# Tuning a minibinder against a nucleoside diphosphate kinase regulator

An arginine on a helix of the target, the nucleoside diphosphate kinase regulator from Pseudomonadota, offers its positive charge to several binder side chains at once. Nearby lie leucines, prolines and a scattering of polar groups. We begin with a helical minibinder of 63 residues.

Target sequence: MIDEFAKPDVAVPQSDHARLLRLAETLARRNPDLATQLFQELERAEILPDDTDRSIVRMGSTLDYETGNGDTRSVTLVFPSDENISLGQVSVLTPVGVALLGLSAGSQMDWHTRDGRTQRLKVTRIDSQPTPVSDPVMAGATASSSAQAN

Starting binder: MTLDEKFKEAIKYAKKEGYSEEYMVDFIYGALAELGYVEKLGSYEALNKYAEELFKKQMKKLQ

The predicted pose of the binder on its target:
């Protein structure tokens, strides 16, 4: 049996992929190790259409994952600029956030903590819809008309 | 909600969860970059310095 752990496949919607590349370029000036990890995942990722129905950890996804010590966590993966960062949200600008990006349920991923330990996570569940960001008040009016007054 | 309020809540959460100072500053840095602060401040070095100062201010407010 092959004991070499291959990284799981990852897939990222096109708009997330583009935005994450820009963020990785910005991050590289401050945290080059994490930026390199993010670039590597984005380079190997399958790029999906934004309307994909694939069950993957995308930006805004809420998911459960299990850590190497058996603990289970529920988190929402967010961009740093997004609203509602509190209450279980994990910025993609963390080692755990980079490791979660693009995984499917059942996938495992190793990541290296800054204290030198390797930790493993396993995605156990992904909610079927990403948590929506705050919509502008105009979003509902725009759907029915081009003017706010109506 | 203001940026200050967002960063205060994010730092409060990150401290509760045991995130390091480095990760909290990385978060602020990334958020500011996405909001156009590299152009506003003129360089990535200035952005980094500003993110560090904002973090220190928010830590002081949490006392």
């Amino acid at each position: 049996m092959i004991d070499e752990f291959a990284k799981p496949d990852v897939a990222v919607p096109q708009s997330d992929h583009a935005r994450l590349l820009r963020l990785a370029e910005t991050l590289a000036r401050r945290n080059p190790d994490l930026a390199t990890q993010l670039f590597q995942e984005l380079e190997r990722a399958e790029i999906l259409p934004d309307d994909t129905d694939r069950s993957i950890v995308r930006m805004g996804s809420t998911l459960d994952y299990e850590t190497g010590n058996g603990d289970t966590r529920s988190v929402t993966l967010v961009f740093p600029s997004d609203e509602n960062i509190s209450l279980g949200q994990v910025s993609v600008l963390t080692p755990v956030g980079v490791a979660l990006l693009g995984l499917s349920a059942g996938s495992q991923m190793d990541w290296h903590t800054r204290d030198g330990r390797t930790q493993r996570l396993k995605v156990t569940r992904i909610d079927s819809q990403p948590t929506p960001v705050s919509d502008p008040v105009m979003a509902g009016a725009t759907a029915s008309s081009s003017a706010q007054a109506n | 909600m203001t940026l200050d309020e967002k960063f205060k809540e994010a730092i409060k959460y990150a401290k509760k969860e045991g995130y390091s100072e480095e990760y909290m500053v990385d978060f602020i840095y990334g958020a500011l970059a996405e909001l156009g602060y590299v152009e506003k401040l003129g360089s990535y070095e200035a952005l980094n310095k500003y993110a560090e100062e904002l973090f220190k201010k928010q830590m002081k407010k949490l006392q």

That arginine is the target's R30, which meets binder residues D26, E52 and N48. Elsewhere, the binder's E34 pairs with the target's R19. Each trial mutates the template, meaning the best design so far, and is compared with it. All structures and binding effects here are computed rather than measured, so they may be mistaken.

## Trial 1: Position 33

Changing A to P at position 33 is predicted to diminish binding. The binder's alanine rests against the target's T26, whereas the proline variant cannot be placed reliably. Proline lacks the backbone NH that a helix needs, so it probably distorts the binder's second helix, which supplies much of the interface. The template keeps alanine.

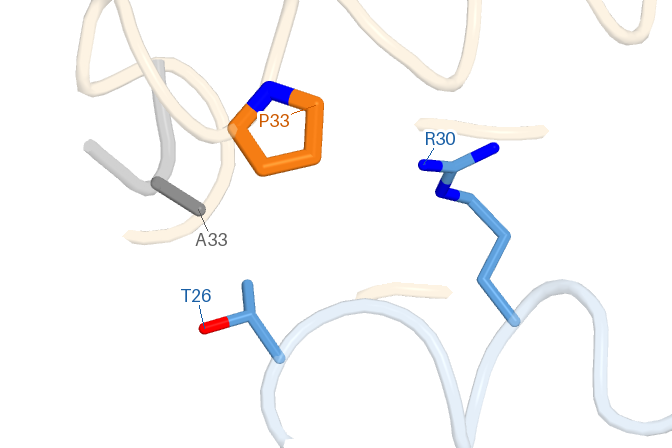
A to P at binder position 33 beside the target's T26 and R30, with the old side chain gray, the new one orange and target residues blue. In every panel, a dashed line is a polar contact in that particular model; the text follows the consensus of the predictions, so the two can differ.

## Trial 2: Positions 29, 34, 44 and 48

This trial combines Y to W at position 29, E to W at 34, Y to Q at 44 and N to D at 48. The set is predicted to be deleterious and is dropped.

In the template, the binder's E34 forms a salt bridge with the target's R19 and hydrogen bonds with S81. Binder residues Y29 and Y44 flank the target's T26, and N48 hydrogen bonds to the target's R30. The variant has no dependable pose. Tryptophan cannot reproduce glutamate's charge pairing, but any of these mutations could contribute.

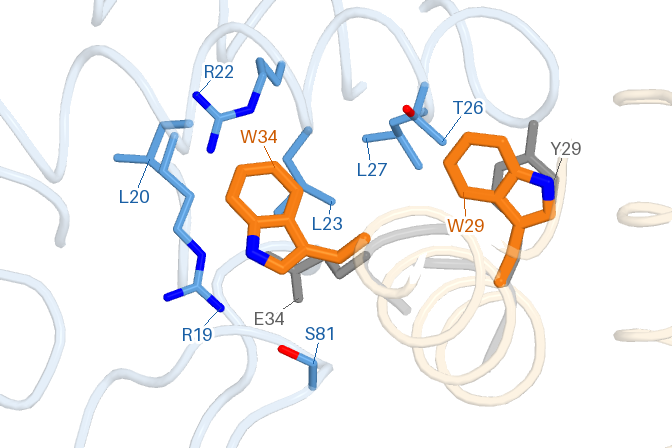
E to W at 34 and Y to W at 29, laid onto the earlier pose, near target residues including R19, T26 and S81.

## Trial 3: Position 27

Replacing F with Y at position 27 is predicted to boost binding greatly. The binder's phenylalanine touches the target's P80 and I85, while tyrosine keeps P80 and trades I85 for E83. The added hydroxyl plausibly suits this acidic neighbor, and the ring still covers the proline.

Other contacts shift too. The binder's Y13, Y19 and Y29 gain the target's I85, P95 and L27 respectively, although its Y13 leaves L87 and its E34 leaves L23. This variant becomes the template.

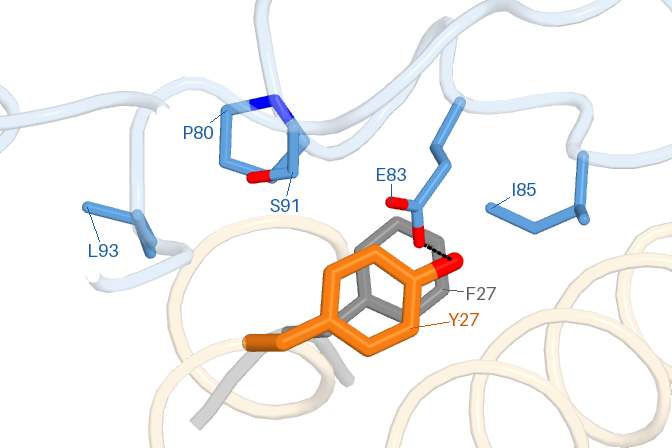
F to Y at 27, with the target's P80, E83, I85, S91 and L93.

## Trial 4: Positions 22, 23, 26 and 52

Here the mutations are E to D at position 22, Y to F at 23, D to N at 26 and E to V at 52. Together they are predicted to diminish binding sharply, and none is kept.

The binder's E22 only grazes the target, and its Y23 lies against the target's L34 and P95. Binder residues D26 and E52 both form salt bridges with the target's R30. Neutralizing them could explain why the variant finds no clear placement, though their effects are not isolated.

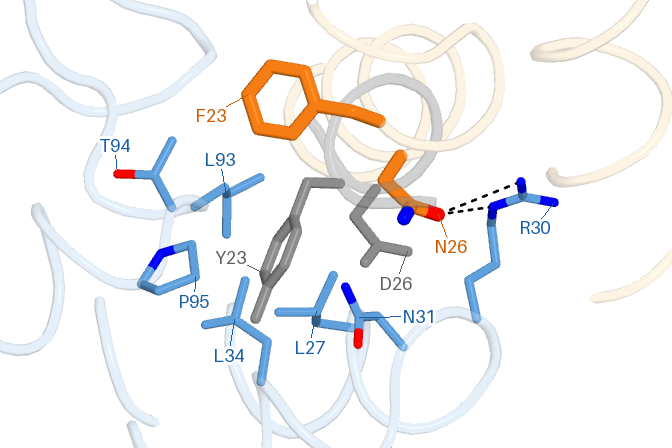
D to N at 26 and Y to F at 23, near target residues including R30, N31, L34 and P95.

## Trial 5: Positions 1, 27 and 29

Changing M to G at position 1, Y to L at 27 and Y to Q at 29 is predicted to be strongly deleterious. The binder's M1 is peripheral, but its Y27 covers the target's P80, and its Y29 spans the target's T26, L27 and R30. The new pose is too uncertain to interpret. Losing these broad aromatic surfaces is a likely cause, and the template is unchanged.

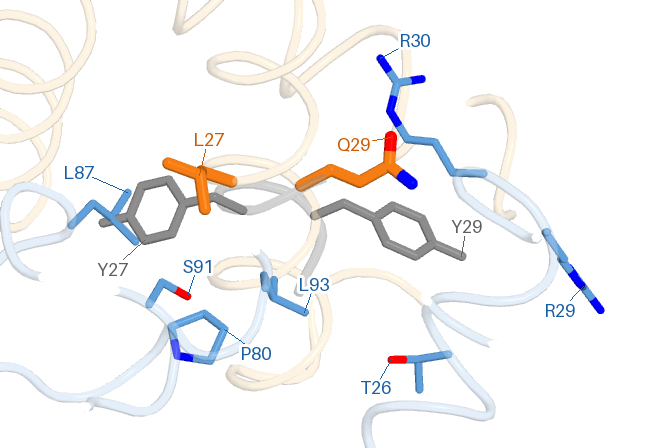
Y to Q at 29 and Y to L at 27, near target residues including T26, R30 and P80.

## Trial 6: Positions 9, 22, 23 and 57

Next come E to A at position 9, E to D at 22, Y to D at 23 and K to E at 57. The combination is predicted to diminish binding and is set aside.

Binder positions 9 and 57 have little or no target contact. The new D22 and D23 form salt bridges with the target's R30 and R114 respectively, but position 23 gives up the target's L34 and P95. The binder's Y13 and Y19 also lose nonpolar contacts. Exposed charge pairs compete with water and may not repay that lost packing.

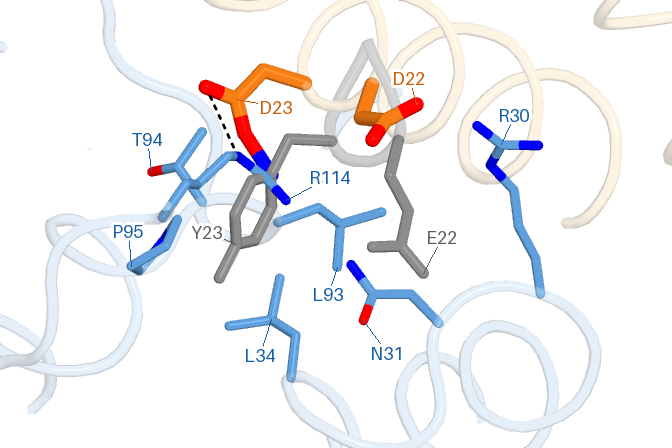
Y to D at 23 and E to D at 22, near target residues including R30, P95 and R114.

## Trial 7: Positions 13, 19, 33 and 34

This variant carries Y to G at position 13, Y to M at 19, A to K at 33 and E to L at 34. A strongly deleterious effect is predicted, so it is discarded.

The binder's Y13 normally meets the target's I85 and V90, its Y19 meets T94 and P95, and its A33 meets T26. Leucine at binder position 34 cannot replace the polar bonds to the target's R19 and S81. With no trustworthy pose and so much disturbed, no single cause stands out.

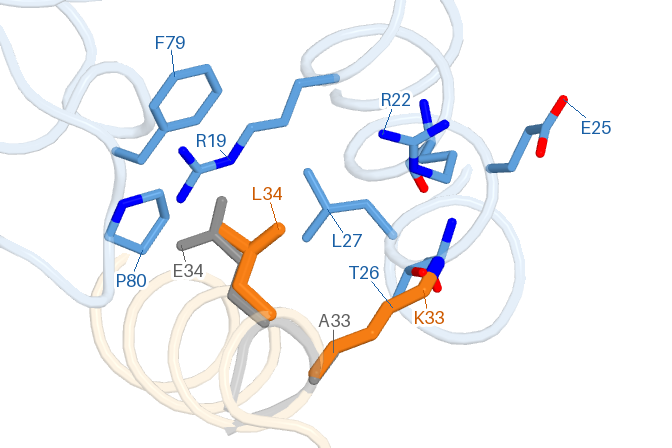
E to L at 34 and A to K at 33, laid onto the earlier pose, near target residues including R19, T26 and P80.

## Trial 8: Position 23

On its own, Y to N at position 23 is predicted to diminish binding. The binder's tyrosine lies against the target's L34 and P95, which the shorter asparagine only brushes. The binder's Y19 also loses the target's P95. Thinner coverage of this nonpolar patch probably costs the present template, which retains tyrosine.

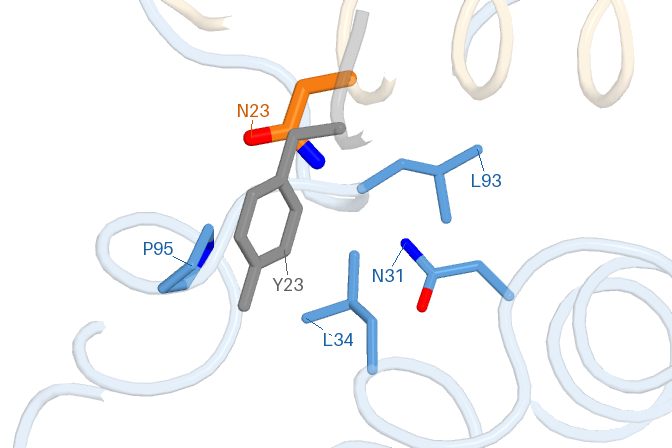
Y to N at 23, with the target's N31, L34, L93 and P95.

## Trial 9: Position 31

Substituting A with L at position 31 is predicted to diminish binding severely. The binder's alanine sits against the target's P80, and the leucine variant has no convincing placement. There may simply be too little room for a large branched side chain, however hydrophobic. Alanine stays.

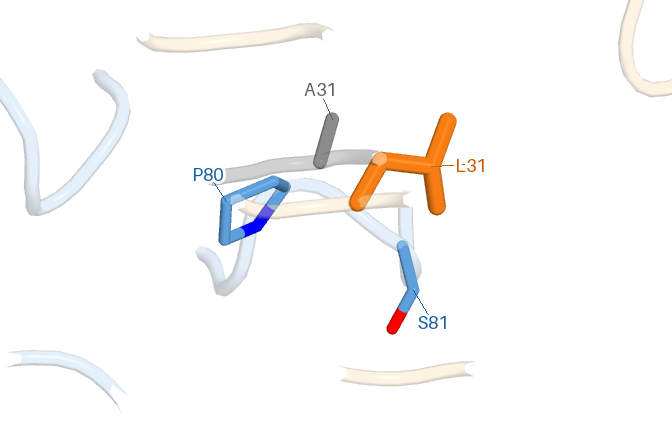
A to L at 31, beside the target's P80 and S81.

## Trial 10: Position 13

The mutation Y to A at position 13 is predicted to be highly deleterious. From the binder's first helix, tyrosine reaches the target's I85 and V90. A methyl group is unlikely to span that distance, and the modelled complex becomes unreliable. The ring appears to be an anchor, and it remains in the template.

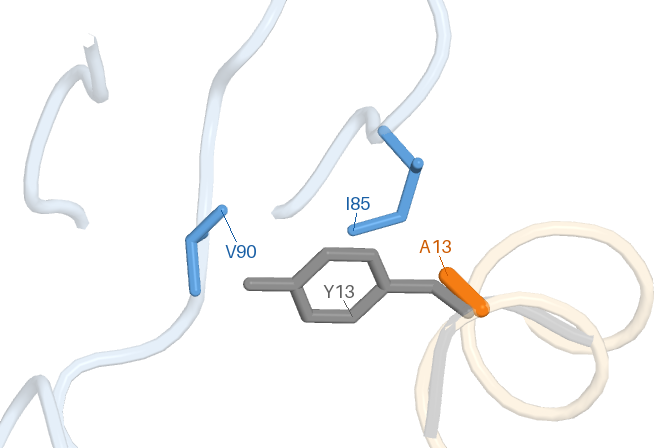
Y to A at 13, laid onto the earlier pose, with the target's I85 and V90.

## Trial 11: Position 33

For A to S at position 33, the prediction is greatly diminished binding. Serine preserves alanine's contact with the target's T26 and even adds a hydrogen bond. Yet the binder's Y19 loses the target's T94 and P95, and its Y29 loses L27.

The local contacts do not explain so large a penalty. Serine favors helices less than alanine and may alter how the binder sits. It is not adopted.

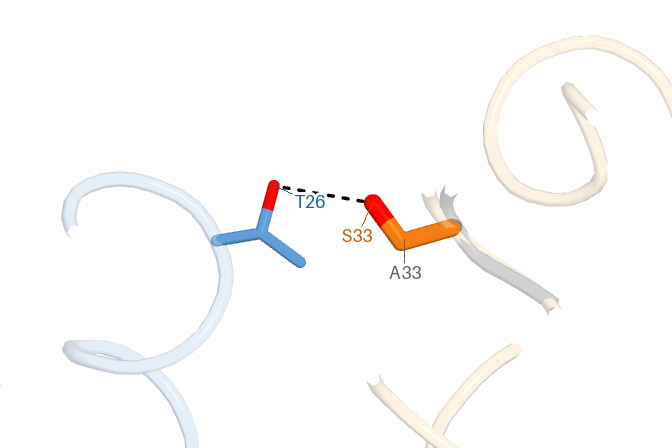
A to S at 33 beside the target's T26, with the old binder laid onto the new pose.

## Trial 12: Positions 12, 23 and 29

Combining K to E at position 12, Y to D at 23 and Y to F at 29 is predicted to be strongly deleterious. Binder position 12 stays clear of the target, while D23 again exchanges nonpolar contacts for a salt bridge with the target's R114.

Without a hydroxyl, the binder's F29 loses the hydrogen bond to the backbone of the target's T26, and it also leaves L27. Either interface mutation could be responsible. The template stands.

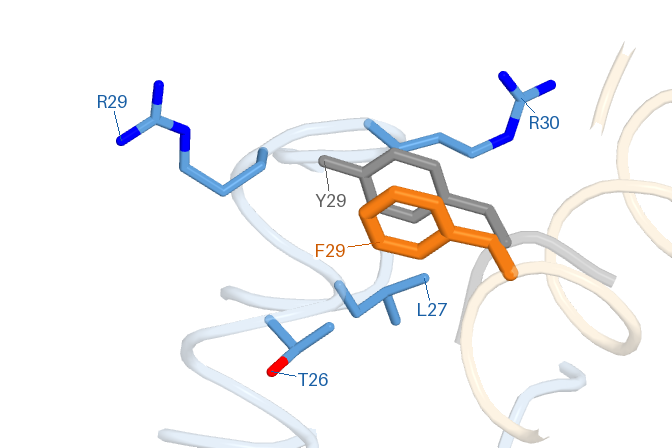
Y to F at 29, with the target's T26, L27, R29 and R30.

## Trial 13: Position 26

A change from D to Y at position 26 is predicted to diminish binding drastically. The binder's aspartate pairs with the target's R30, hydrogen bonds to N31 and nestles beside L27 and L34. With tyrosine, no credible pose emerges. A bulky neutral ring probably both crowds this spot and removes a useful charge, so aspartate is retained.

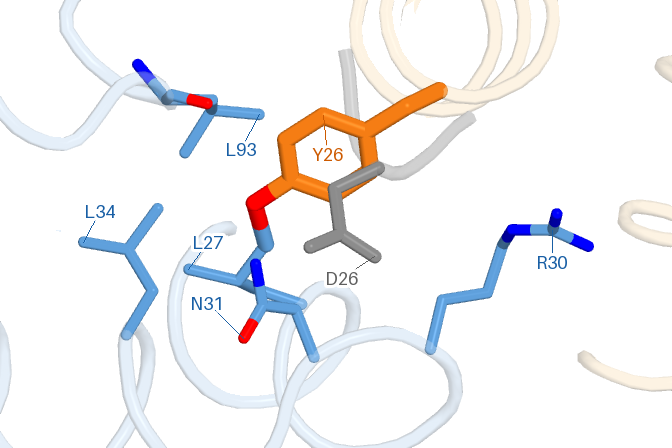
D to Y at 26, with the target's L27, R30, N31, L34 and L93.

## Trial 14: Position 19

Exchanging Y for F at position 19 is predicted to be highly deleterious. In a binder loop, tyrosine touches the target's T94 and P95, but phenylalanine keeps only T94. The binder's Y13, Y27 and Y29 lose contacts too, suggesting a wider shift. No hydrogen bond from the tyrosine to the target accounts for this, so the hydroxyl's role is unclear. The template keeps it.

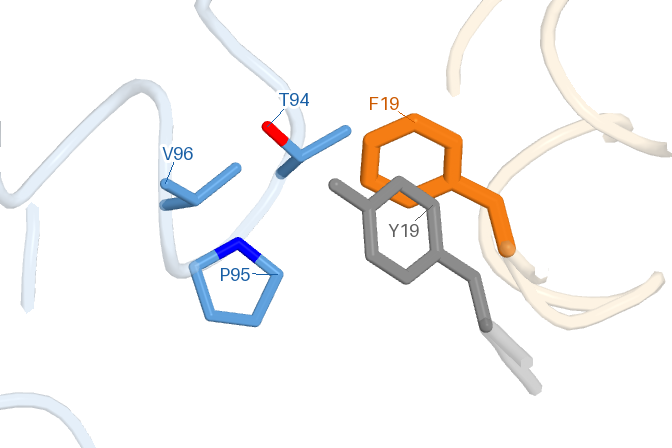
Y to F at 19, with the target's T94, P95 and V96.

## Trial 15: Positions 14, 16, 23 and 31

This trial introduces A to Y at position 14, K to R at 16, Y to N at 23 and A to S at 31. The group is predicted to boost binding and becomes the template.

Where alanine made no lasting contact, the binder's Y14 reaches the target's V90 and hydrogen bonds to the backbone of S91. The binder's R16 stays off the target, its N23 retains P95 but loses L34, and its small S31 still fits against P80.

The added tyrosine is a plausible contributor, but it is not tested alone. Asparagine at 23 was unfavorable by itself, so it may be either helped or outweighed by its companions.

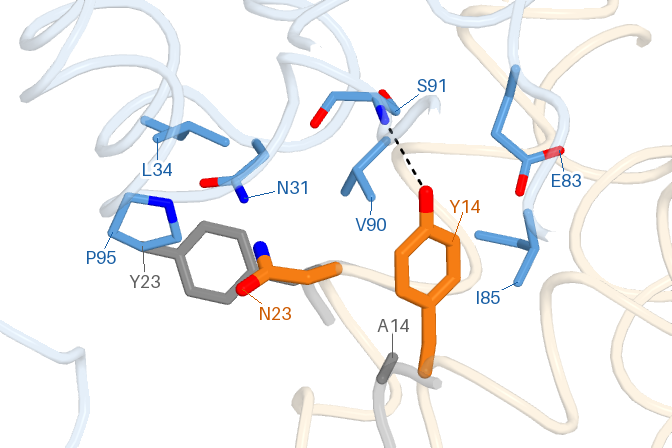
Y to N at 23 and A to Y at 14, near target residues including L34, V90, S91 and P95.

## Trial 16: Positions 4, 8 and 22

Together, D to E at position 4, K to L at 8 and E to D at 22 are predicted to be beneficial, and all are carried forward. Binder positions 4 and 8 make no sustained target contact before or after.

In the outgoing template, the binder's E22 pairs with the target's R114, touches N31 and hydrogen bonds through its backbone to R30. The shorter D22 instead forms a salt bridge with R30. This may offset the loss of other bonds, including that from the binder's Y14 to the target's S91. However, D22 also appeared in unfavorable combinations, and the other mutations could act through the binder's fold.

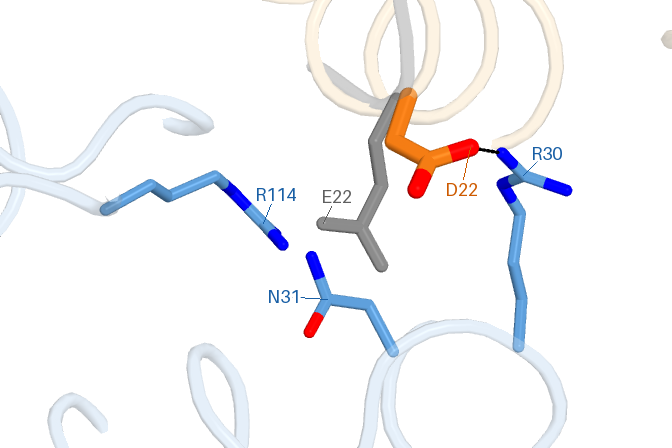
E to D at 22, with the target's R30, N31 and R114.

## Trial 17: Position 30

Changing G to A at position 30 is predicted to be essentially neutral. The binder's glycine skims the target's L23, P80 and L93. Alanine makes firmer contact with P80, and the binder's Y27 gains the target's S91. The methyl group seems to fit without offering a clear advantage, so glycine stays.

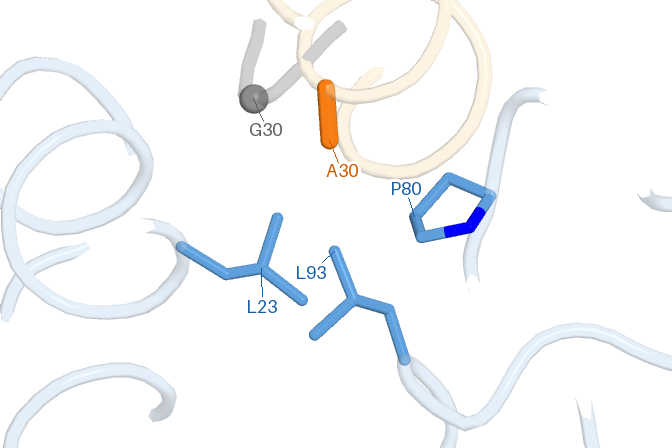
G to A at 30, with the target's L23, P80 and L93.

## The resulting design

The best design overall comes from trial 16 and includes the mutations of trials 3 and 15. It is predicted to bind far better than the starting binder. In its confidently modelled interface, binder residues Y14 and Y27 hydrogen bond to the target's E83, and the binder's E17 pairs with the target's R73.

Final binder: MTLEEKFLEAIKYYKREGYSEDNMVDYIYGSLAELGYVEKLGSYEALNKYAEELFKKQMKKLQ

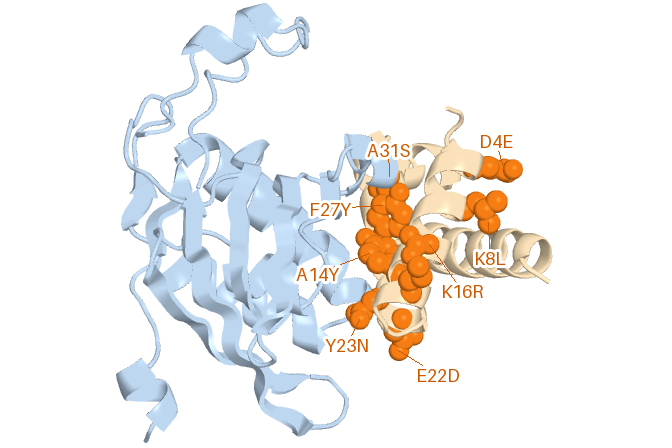
The final complex, with the target pale blue, the binder pale orange and side chains that differ from the start as orange spheres.

## What this target wants

The predictions favor an acidic cluster around the target's R30. Aspartate at binder position 26 has the clearest support, joined by D22, E52 and the polar N48. They also favor keeping the binder's E34 against the target's R19 and S81, although it was only ever mutated in groups.

Tyrosines carry much of the remaining predicted interface. Binder position 13 favors a large ring against the target's I85 and V90, and positions 19 and 27 both prefer tyrosine to phenylalanine. The evidence for tyrosine at 14 and 29 comes only from combined mutations.

Close approaches favor small binder residues: glycine or alanine at 30, alanine or serine at 31, and alanine at 33. The predictions argue against bulk at 26 or 31, proline or serine at 33, and probably aspartate at 23. A new hydrogen bond or salt bridge is not enough to expect stronger binding, especially when packing is lost elsewhere.